# Nanobody variants against an anti-sigma factor antagonist

The target was an anti-sigma factor antagonist from Actinomycetota.

Target sequence: MEIKATKNGDALEVALSGRLDTNTSPDLEGYLRENLEGVASLAIDLADTQYVSSAGLRVFLFAHKELAKVGSGLTLRHPNEYIADVLDATGFTEILTVEQ

Starting nanobody, numbered sequentially along the chain: ELQLVESGGGLVQAGGSLTVSCAASGSISSIAIMGWSRQAPGKERELVAEITRYGGTSYADTVKGRFTISRDNAKNTLYLQMNSLKPEDTAMYYCAAGERWSDDIDAYSYWGQGTQVTVSG

The structures here were computed, so read every effect on binding as a prediction rather than a measurement.

## 1. Ser58 to asparagine

With asparagine in place of Ser58 in the nanobody's CDR2, predicted affinity increased. Serine had touched only the target's Tyr82. Asparagine kept that contact, reached target Tyr51 and hydrogen-bonded to target Arg19, probably because its amide extends farther. This variant became the incumbent, the design on which subsequent mutations were made.

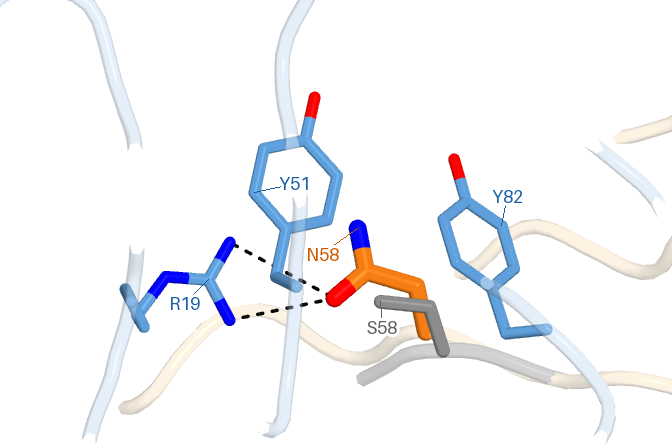
Asparagine (orange) in place of Ser58 (gray), with target Arg19, Tyr51 and Tyr82 in blue. Here and below, any dashes link polar atoms that lie close in one sampled model; the description keeps to bonds found in a majority of the models.

## 2. Glu50 to tyrosine

Tyrosine in place of Glu50 in CDR2 scored far below the incumbent. Glutamate had lain against target Tyr82 and hydrogen-bonded to it. The variant could not be placed reliably, so a poor fit for the bulky ring is only an inference.

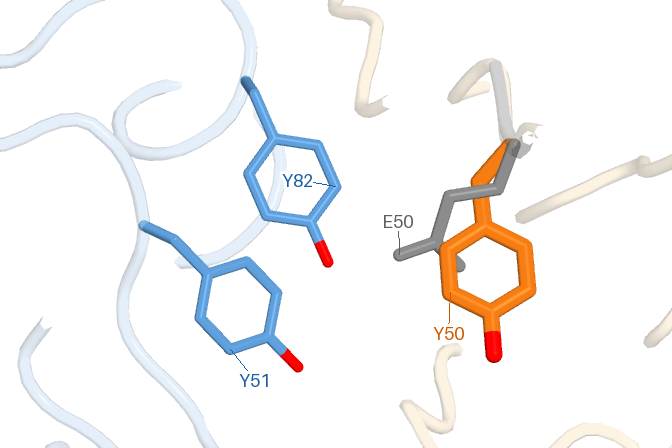
Tyrosine in place of Glu50, with target Tyr51 and Tyr82.

## 3. Asn58 to tyrosine

Tyrosine in place of Asn58 came out behind in the prediction. It kept the same target partners, including the hydrogen bond to Arg19, but the binder's Glu50 stopped packing against target Tyr82. The larger ring may have disturbed its surroundings.

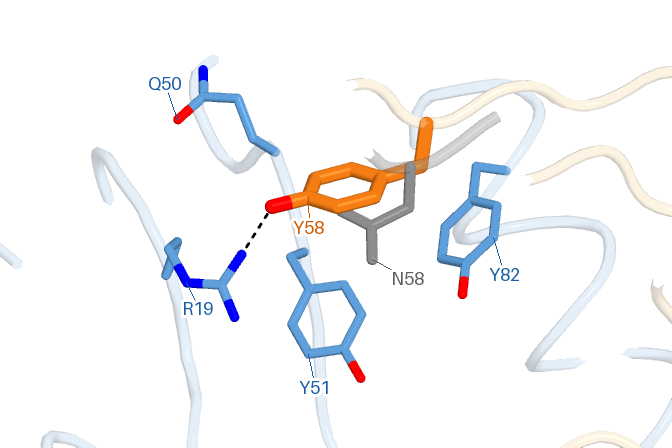
Tyrosine in place of Asn58, with target Arg19, Tyr51 and Tyr82.

## 4. Asp103 to serine

Serine in place of Asp103 in CDR3 was expected to hurt badly. Aspartate had hydrogen-bonded to both the backbone and side chain of target Ser54. No dependable pose emerged, but a short hydroxyl presumably could not substitute for that carboxylate.

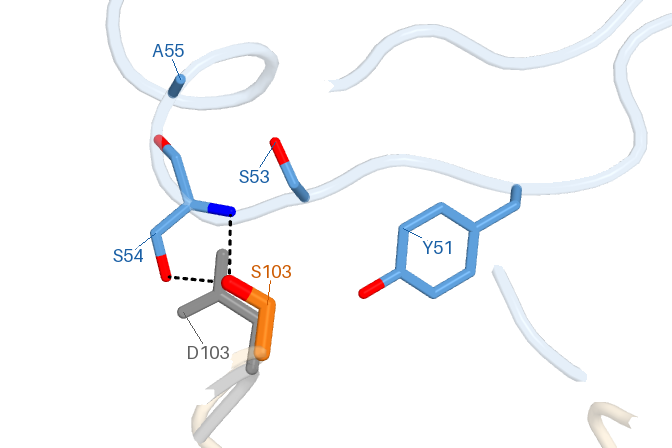
Serine in place of Asp103, with target Ser53, Ser54 and Ala55.

## 5. Trp101 to methionine

Predicted affinity decreased sharply with methionine in place of Trp101 in CDR3. The indole had covered target Ser53, Leu57, Val86 and Thr90 while hydrogen-bonding to Tyr82. The variant's placement was uncertain, though methionine probably lacked the necessary breadth and hydrogen-bond donor.

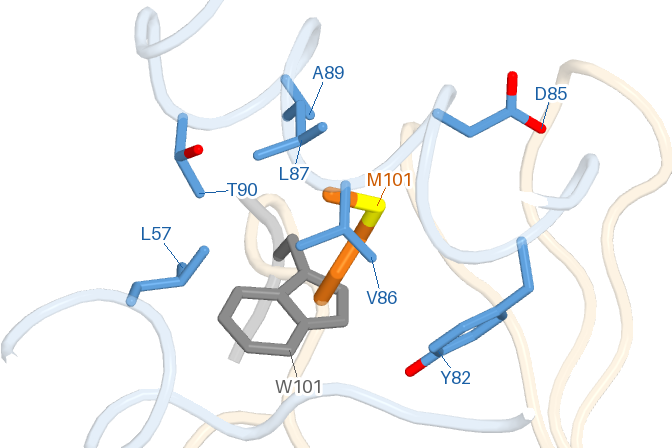
Methionine in place of Trp101, overlaid on the earlier pose, with target Leu57, Tyr82, Val86 and Thr90.

## 6. Tyr54 to asparagine

Asparagine in place of Tyr54 in CDR2 was superior by the score. Tyrosine had simply rested against target Asp85, whereas asparagine also hydrogen-bonded to it. That bond apparently outweighed the loss of one between the binder's Gly56 backbone and the same aspartate. The variant became the incumbent.

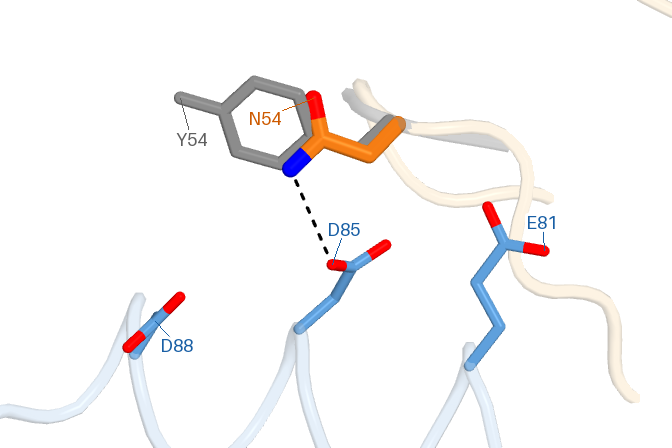
Asparagine in place of Tyr54, with target Glu81, Asp85 and Asp88.

## 7. Asn54 to glycine

Glycine in place of Asn54 scored about level with the incumbent and was not kept. It lost the hydrogen bond and only grazed target Glu81 and Asp85, so that bond alone seems unlikely to explain asparagine's advantage over tyrosine.

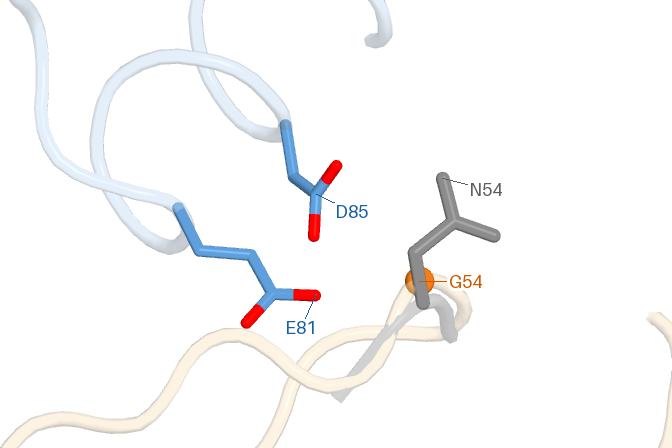
Glycine in place of Asn54, with target Glu81 and Asp85.

## 8. Thr52 to leucine, Asn58 to phenylalanine

Leucine in place of Thr52 and phenylalanine in place of Asn58, both in CDR2, came out far behind in the prediction. Neither hydrophobic side chain could supply the former hydrogen bonds to target Asp85 and Arg19, respectively. The modelling gave no trustworthy pose, and the two effects could not be separated.

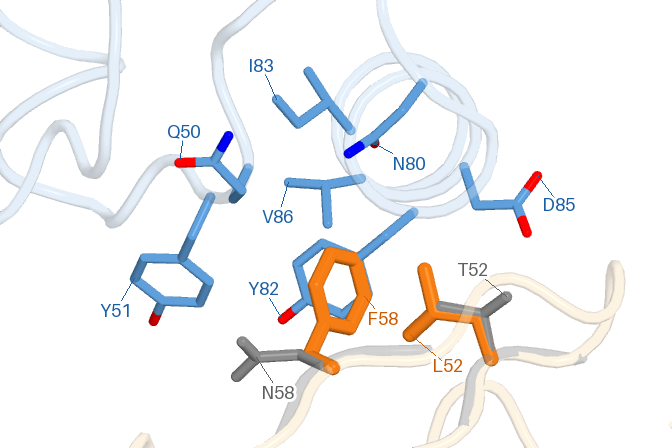
Leucine in place of Thr52 and phenylalanine in place of Asn58, overlaid on the earlier pose, with target Tyr51, Tyr82 and Asp85.

## 9. Glu50 to methionine, Asn58 to tryptophan

A variant with methionine in place of Glu50 and tryptophan in place of Asn58 was far inferior by the score. Packing against the target's tyrosines survived, but these positions lost their hydrogen bonds to target Tyr82 and Arg19. New contacts from the binder's Gly56 and Trp101 did not compensate, suggesting that this patch favors polar partners.

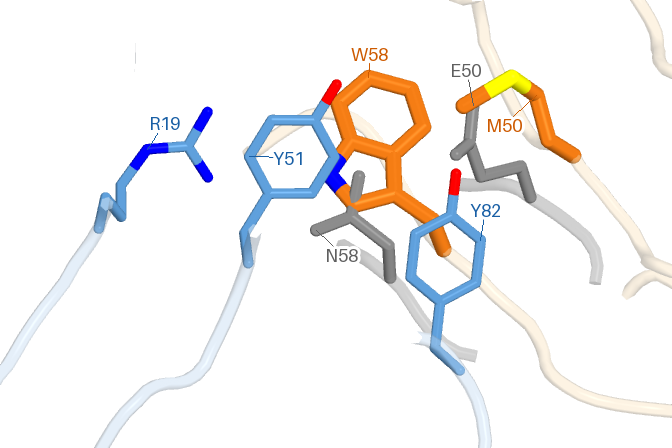
Methionine in place of Glu50 and tryptophan in place of Asn58, with target Arg19, Tyr51 and Tyr82.

## 10. Ser102 to threonine, Ser109 to aspartate

Threonine in place of Ser102, together with aspartate in place of Ser109, scored above the incumbent. Neither CDR3 position contacted the target consistently before or after, but the binder's Trp101 now also touched target Ser54. A subtle change in loop shape is plausible, although neither mutation can be credited individually. Both were carried forward.

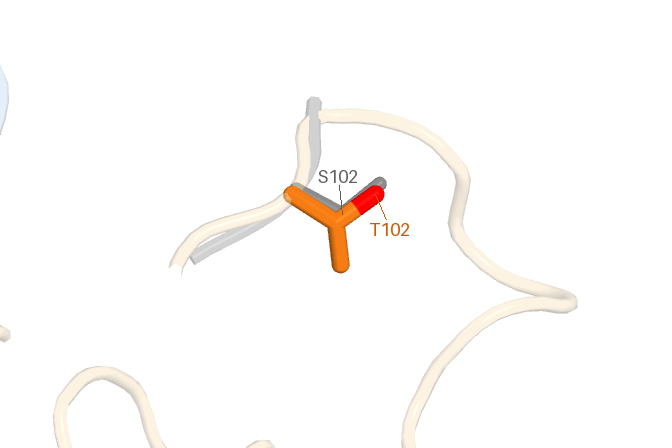
Threonine in place of Ser102, with no target residue near enough to draw.

## 11. Arg100 to glutamine

Glutamine in place of Arg100 in CDR3 left predicted affinity essentially unchanged. Neither residue made lasting contact with the target, and arginine stayed.

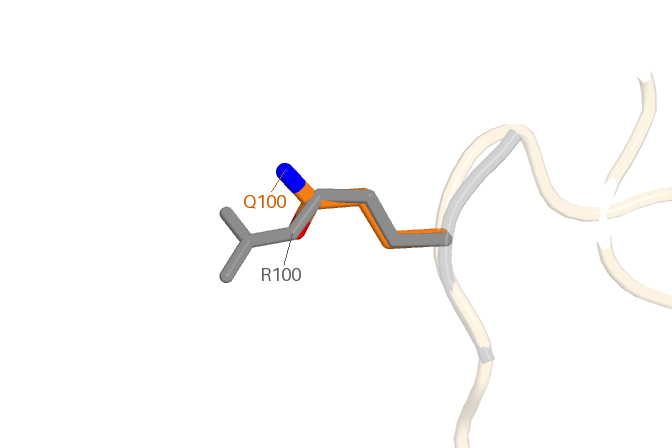
Glutamine in place of Arg100, with no target residue within drawing range.

## 12. Asn54 to phenylalanine

Phenylalanine in place of Asn54 roughly tied with the incumbent, which was retained. The position still lay against target Asp85, now with a backbone hydrogen bond. The contacts did not clearly explain why glycine and phenylalanine both matched asparagine when tyrosine had not.

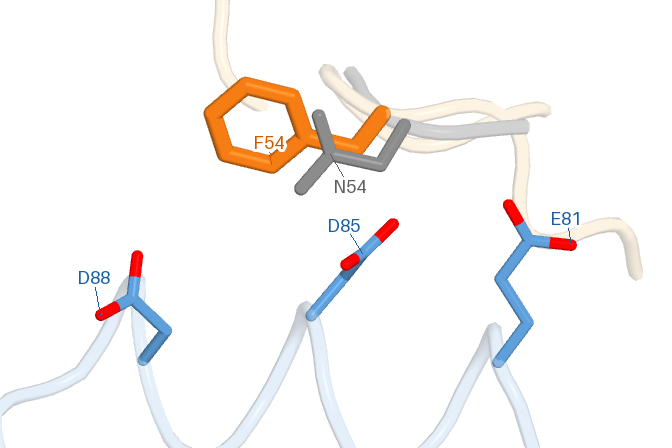
Phenylalanine in place of Asn54, with target Glu81, Asp85 and Asp88.

## 13. Asn58 to aspartate, Trp101 to lysine

With aspartate in place of Asn58 and lysine in place of Trp101, predicted affinity decreased greatly. The nanobody adopted a different pose. Its Asp58 hydrogen-bonded to target Thr22 and Ser53 but sat near the like-charged Asp21. Its Lys101 touched target Phe92 and made a backbone hydrogen bond with Thr90. Losing the indole anchor may have allowed the shift.

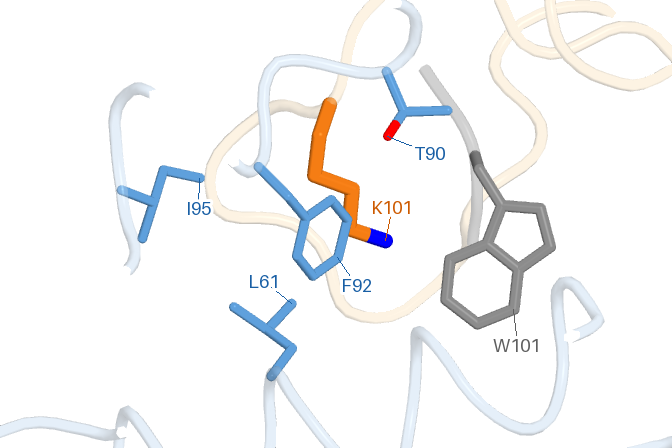
Lysine in place of Trp101, with the old binder overlaid on the new pose beside target Leu61, Thr90, Phe92 and Ile95.

## 14. Thr57 to leucine

Leucine in place of Thr57 in CDR2 was expected to make little difference and was not adopted. Both residues merely brushed target Tyr82. The binder's Glu50 lost its packing against that ring, at no evident cost.

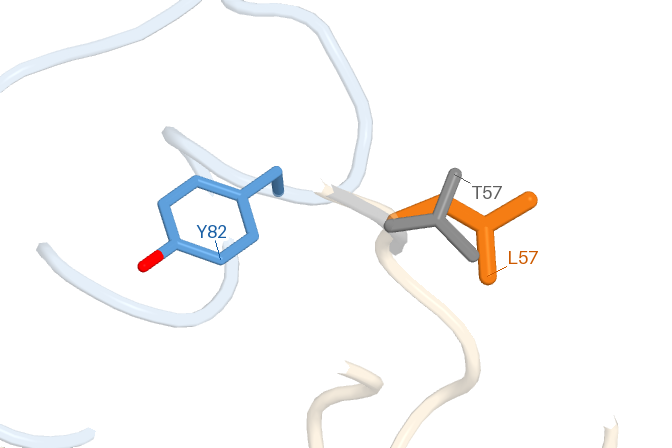
Leucine in place of Thr57, with target Tyr82.

## 15. Asp103 to valine

Valine in place of Asp103 scored far below the incumbent. As with serine, no convincing pose was found. Valine's side chain cannot hydrogen-bond to target Ser54, which again suggested a need for the carboxylate.

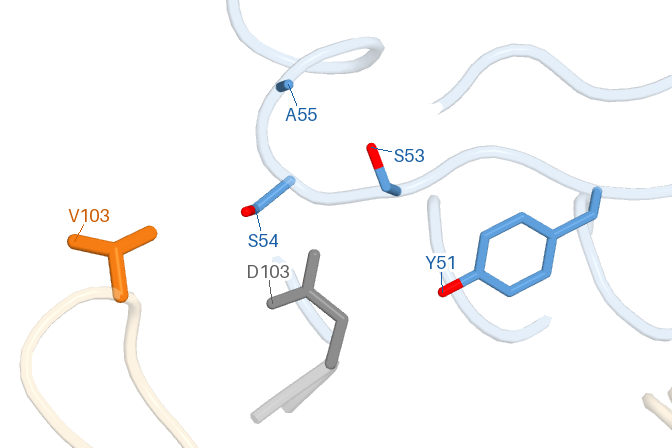
Valine in place of Asp103, overlaid on the earlier pose, with target Ser53, Ser54 and Ala55.

## 16. Ile33 to arginine, Asn58 to glutamate

Arginine in place of Ile33 in CDR1, combined with glutamate in place of Asn58, was expected to hurt severely. Isoleucine had only skimmed target Tyr82, while asparagine had bonded to target Arg19. Glutamate might seem a natural partner for that arginine, but without a reliable pose the cause of the drop remained unclear.

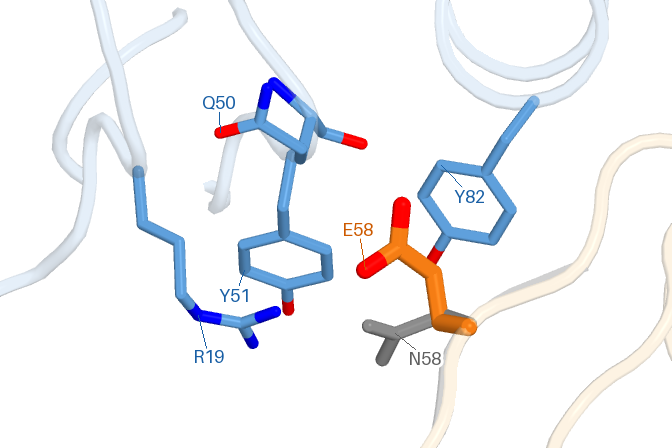
Glutamate in place of Asn58, overlaid on the earlier pose, with target Arg19, Tyr51 and Tyr82.

## 17. Tyr59 to tryptophan

The prediction hardly moved with tryptophan in place of Tyr59 in CDR2. Either ring made only glancing contact with target Arg19, and tyrosine remained.

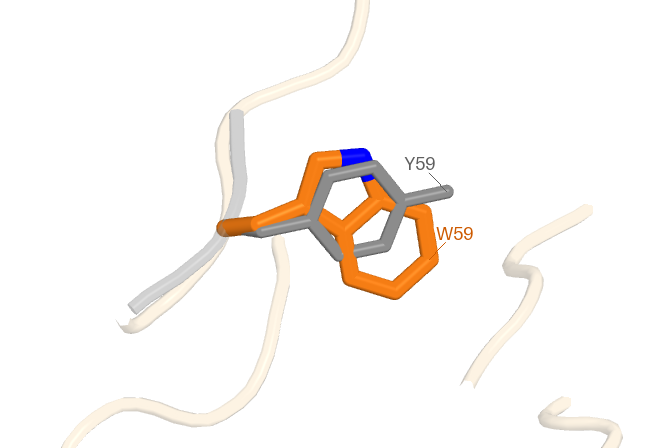
Tryptophan in place of Tyr59, with no target residue close enough to show.

## 18. Thr52 to asparagine, Thr57 to leucine

Asparagine in place of Thr52 plus leucine in place of Thr57 was far inferior by the score. The binder's Asn52 still touched target Tyr82 and Asp85 but lacked threonine's hydrogen bond to Asp85. Leucine alone had been neutral, with the same loss of binder Glu50 packing seen here, so position 52 was the likelier cause.

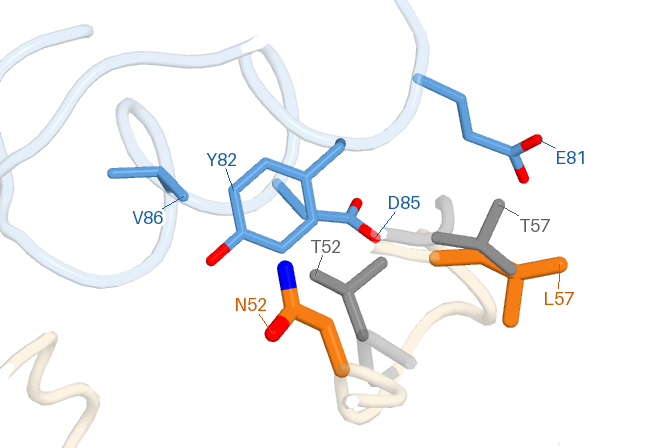
Asparagine in place of Thr52 and leucine in place of Thr57, with target Tyr82 and Asp85.

## 19. Asn58 to tyrosine, Gly98 to serine

Tyrosine in place of Asn58, with serine in place of Gly98 in CDR3, came out behind in the prediction. Position 98 had no persistent target contact either way. As in variant 3, tyrosine kept asparagine's partners while the binder's Glu50 lost its packing against target Tyr82, so tyrosine probably accounted for the decline.

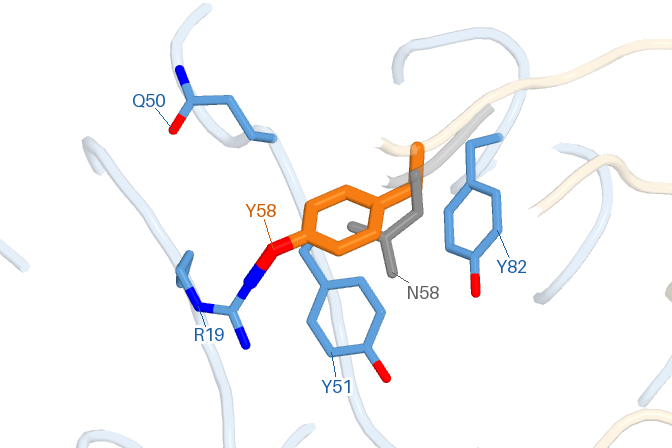
Tyrosine in place of Asn58, beside target Arg19, Gln50, Tyr51 and Tyr82.

## What the predictions favor

The best design was variant 10, which carried Asn54, Asn58, Thr102 and Asp109. It scored far above the starting nanobody, and its interface was modelled with moderate confidence.

Final sequence: ELQLVESGGGLVQAGGSLTVSCAASGSISSIAIMGWSRQAPGKERELVAEITRNGGTNYADTVKGRFTISRDNAKNTLYLQMNSLKPEDTAMYYCAAGERWTDDIDAYDYWGQGTQVTVSG

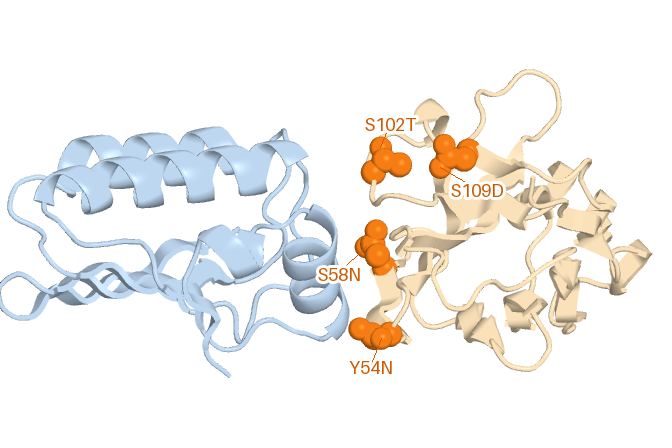
The final complex, with the target pale blue, the binder pale orange and side chains that differ from the start as orange spheres.

In the binder's CDR3, the predictions favor tryptophan at 101, covering target Leu57, Val86 and Thr90, and aspartate at 103, hydrogen-bonded to target Ser54. In CDR2, they favor well-placed polar groups: Glu50 for target Tyr82, Asn58 for target Arg19 and, judging from paired mutations, Thr52 for target Asp85.

Binder position 54 was more permissive, accepting asparagine, glycine or phenylalanine, while 57, 59 and 100 each tolerated the one substitution tried. Thr102 and Asp109 were favored as a pair, apparently through an indirect effect.

The predictions argue against replacing Trp101 or Asp103, putting tyrosine at 50 or 54, placing bulky aromatics at 58, or trading the hydrogen bonds at 50, 52 and 58 for hydrophobic contact alone.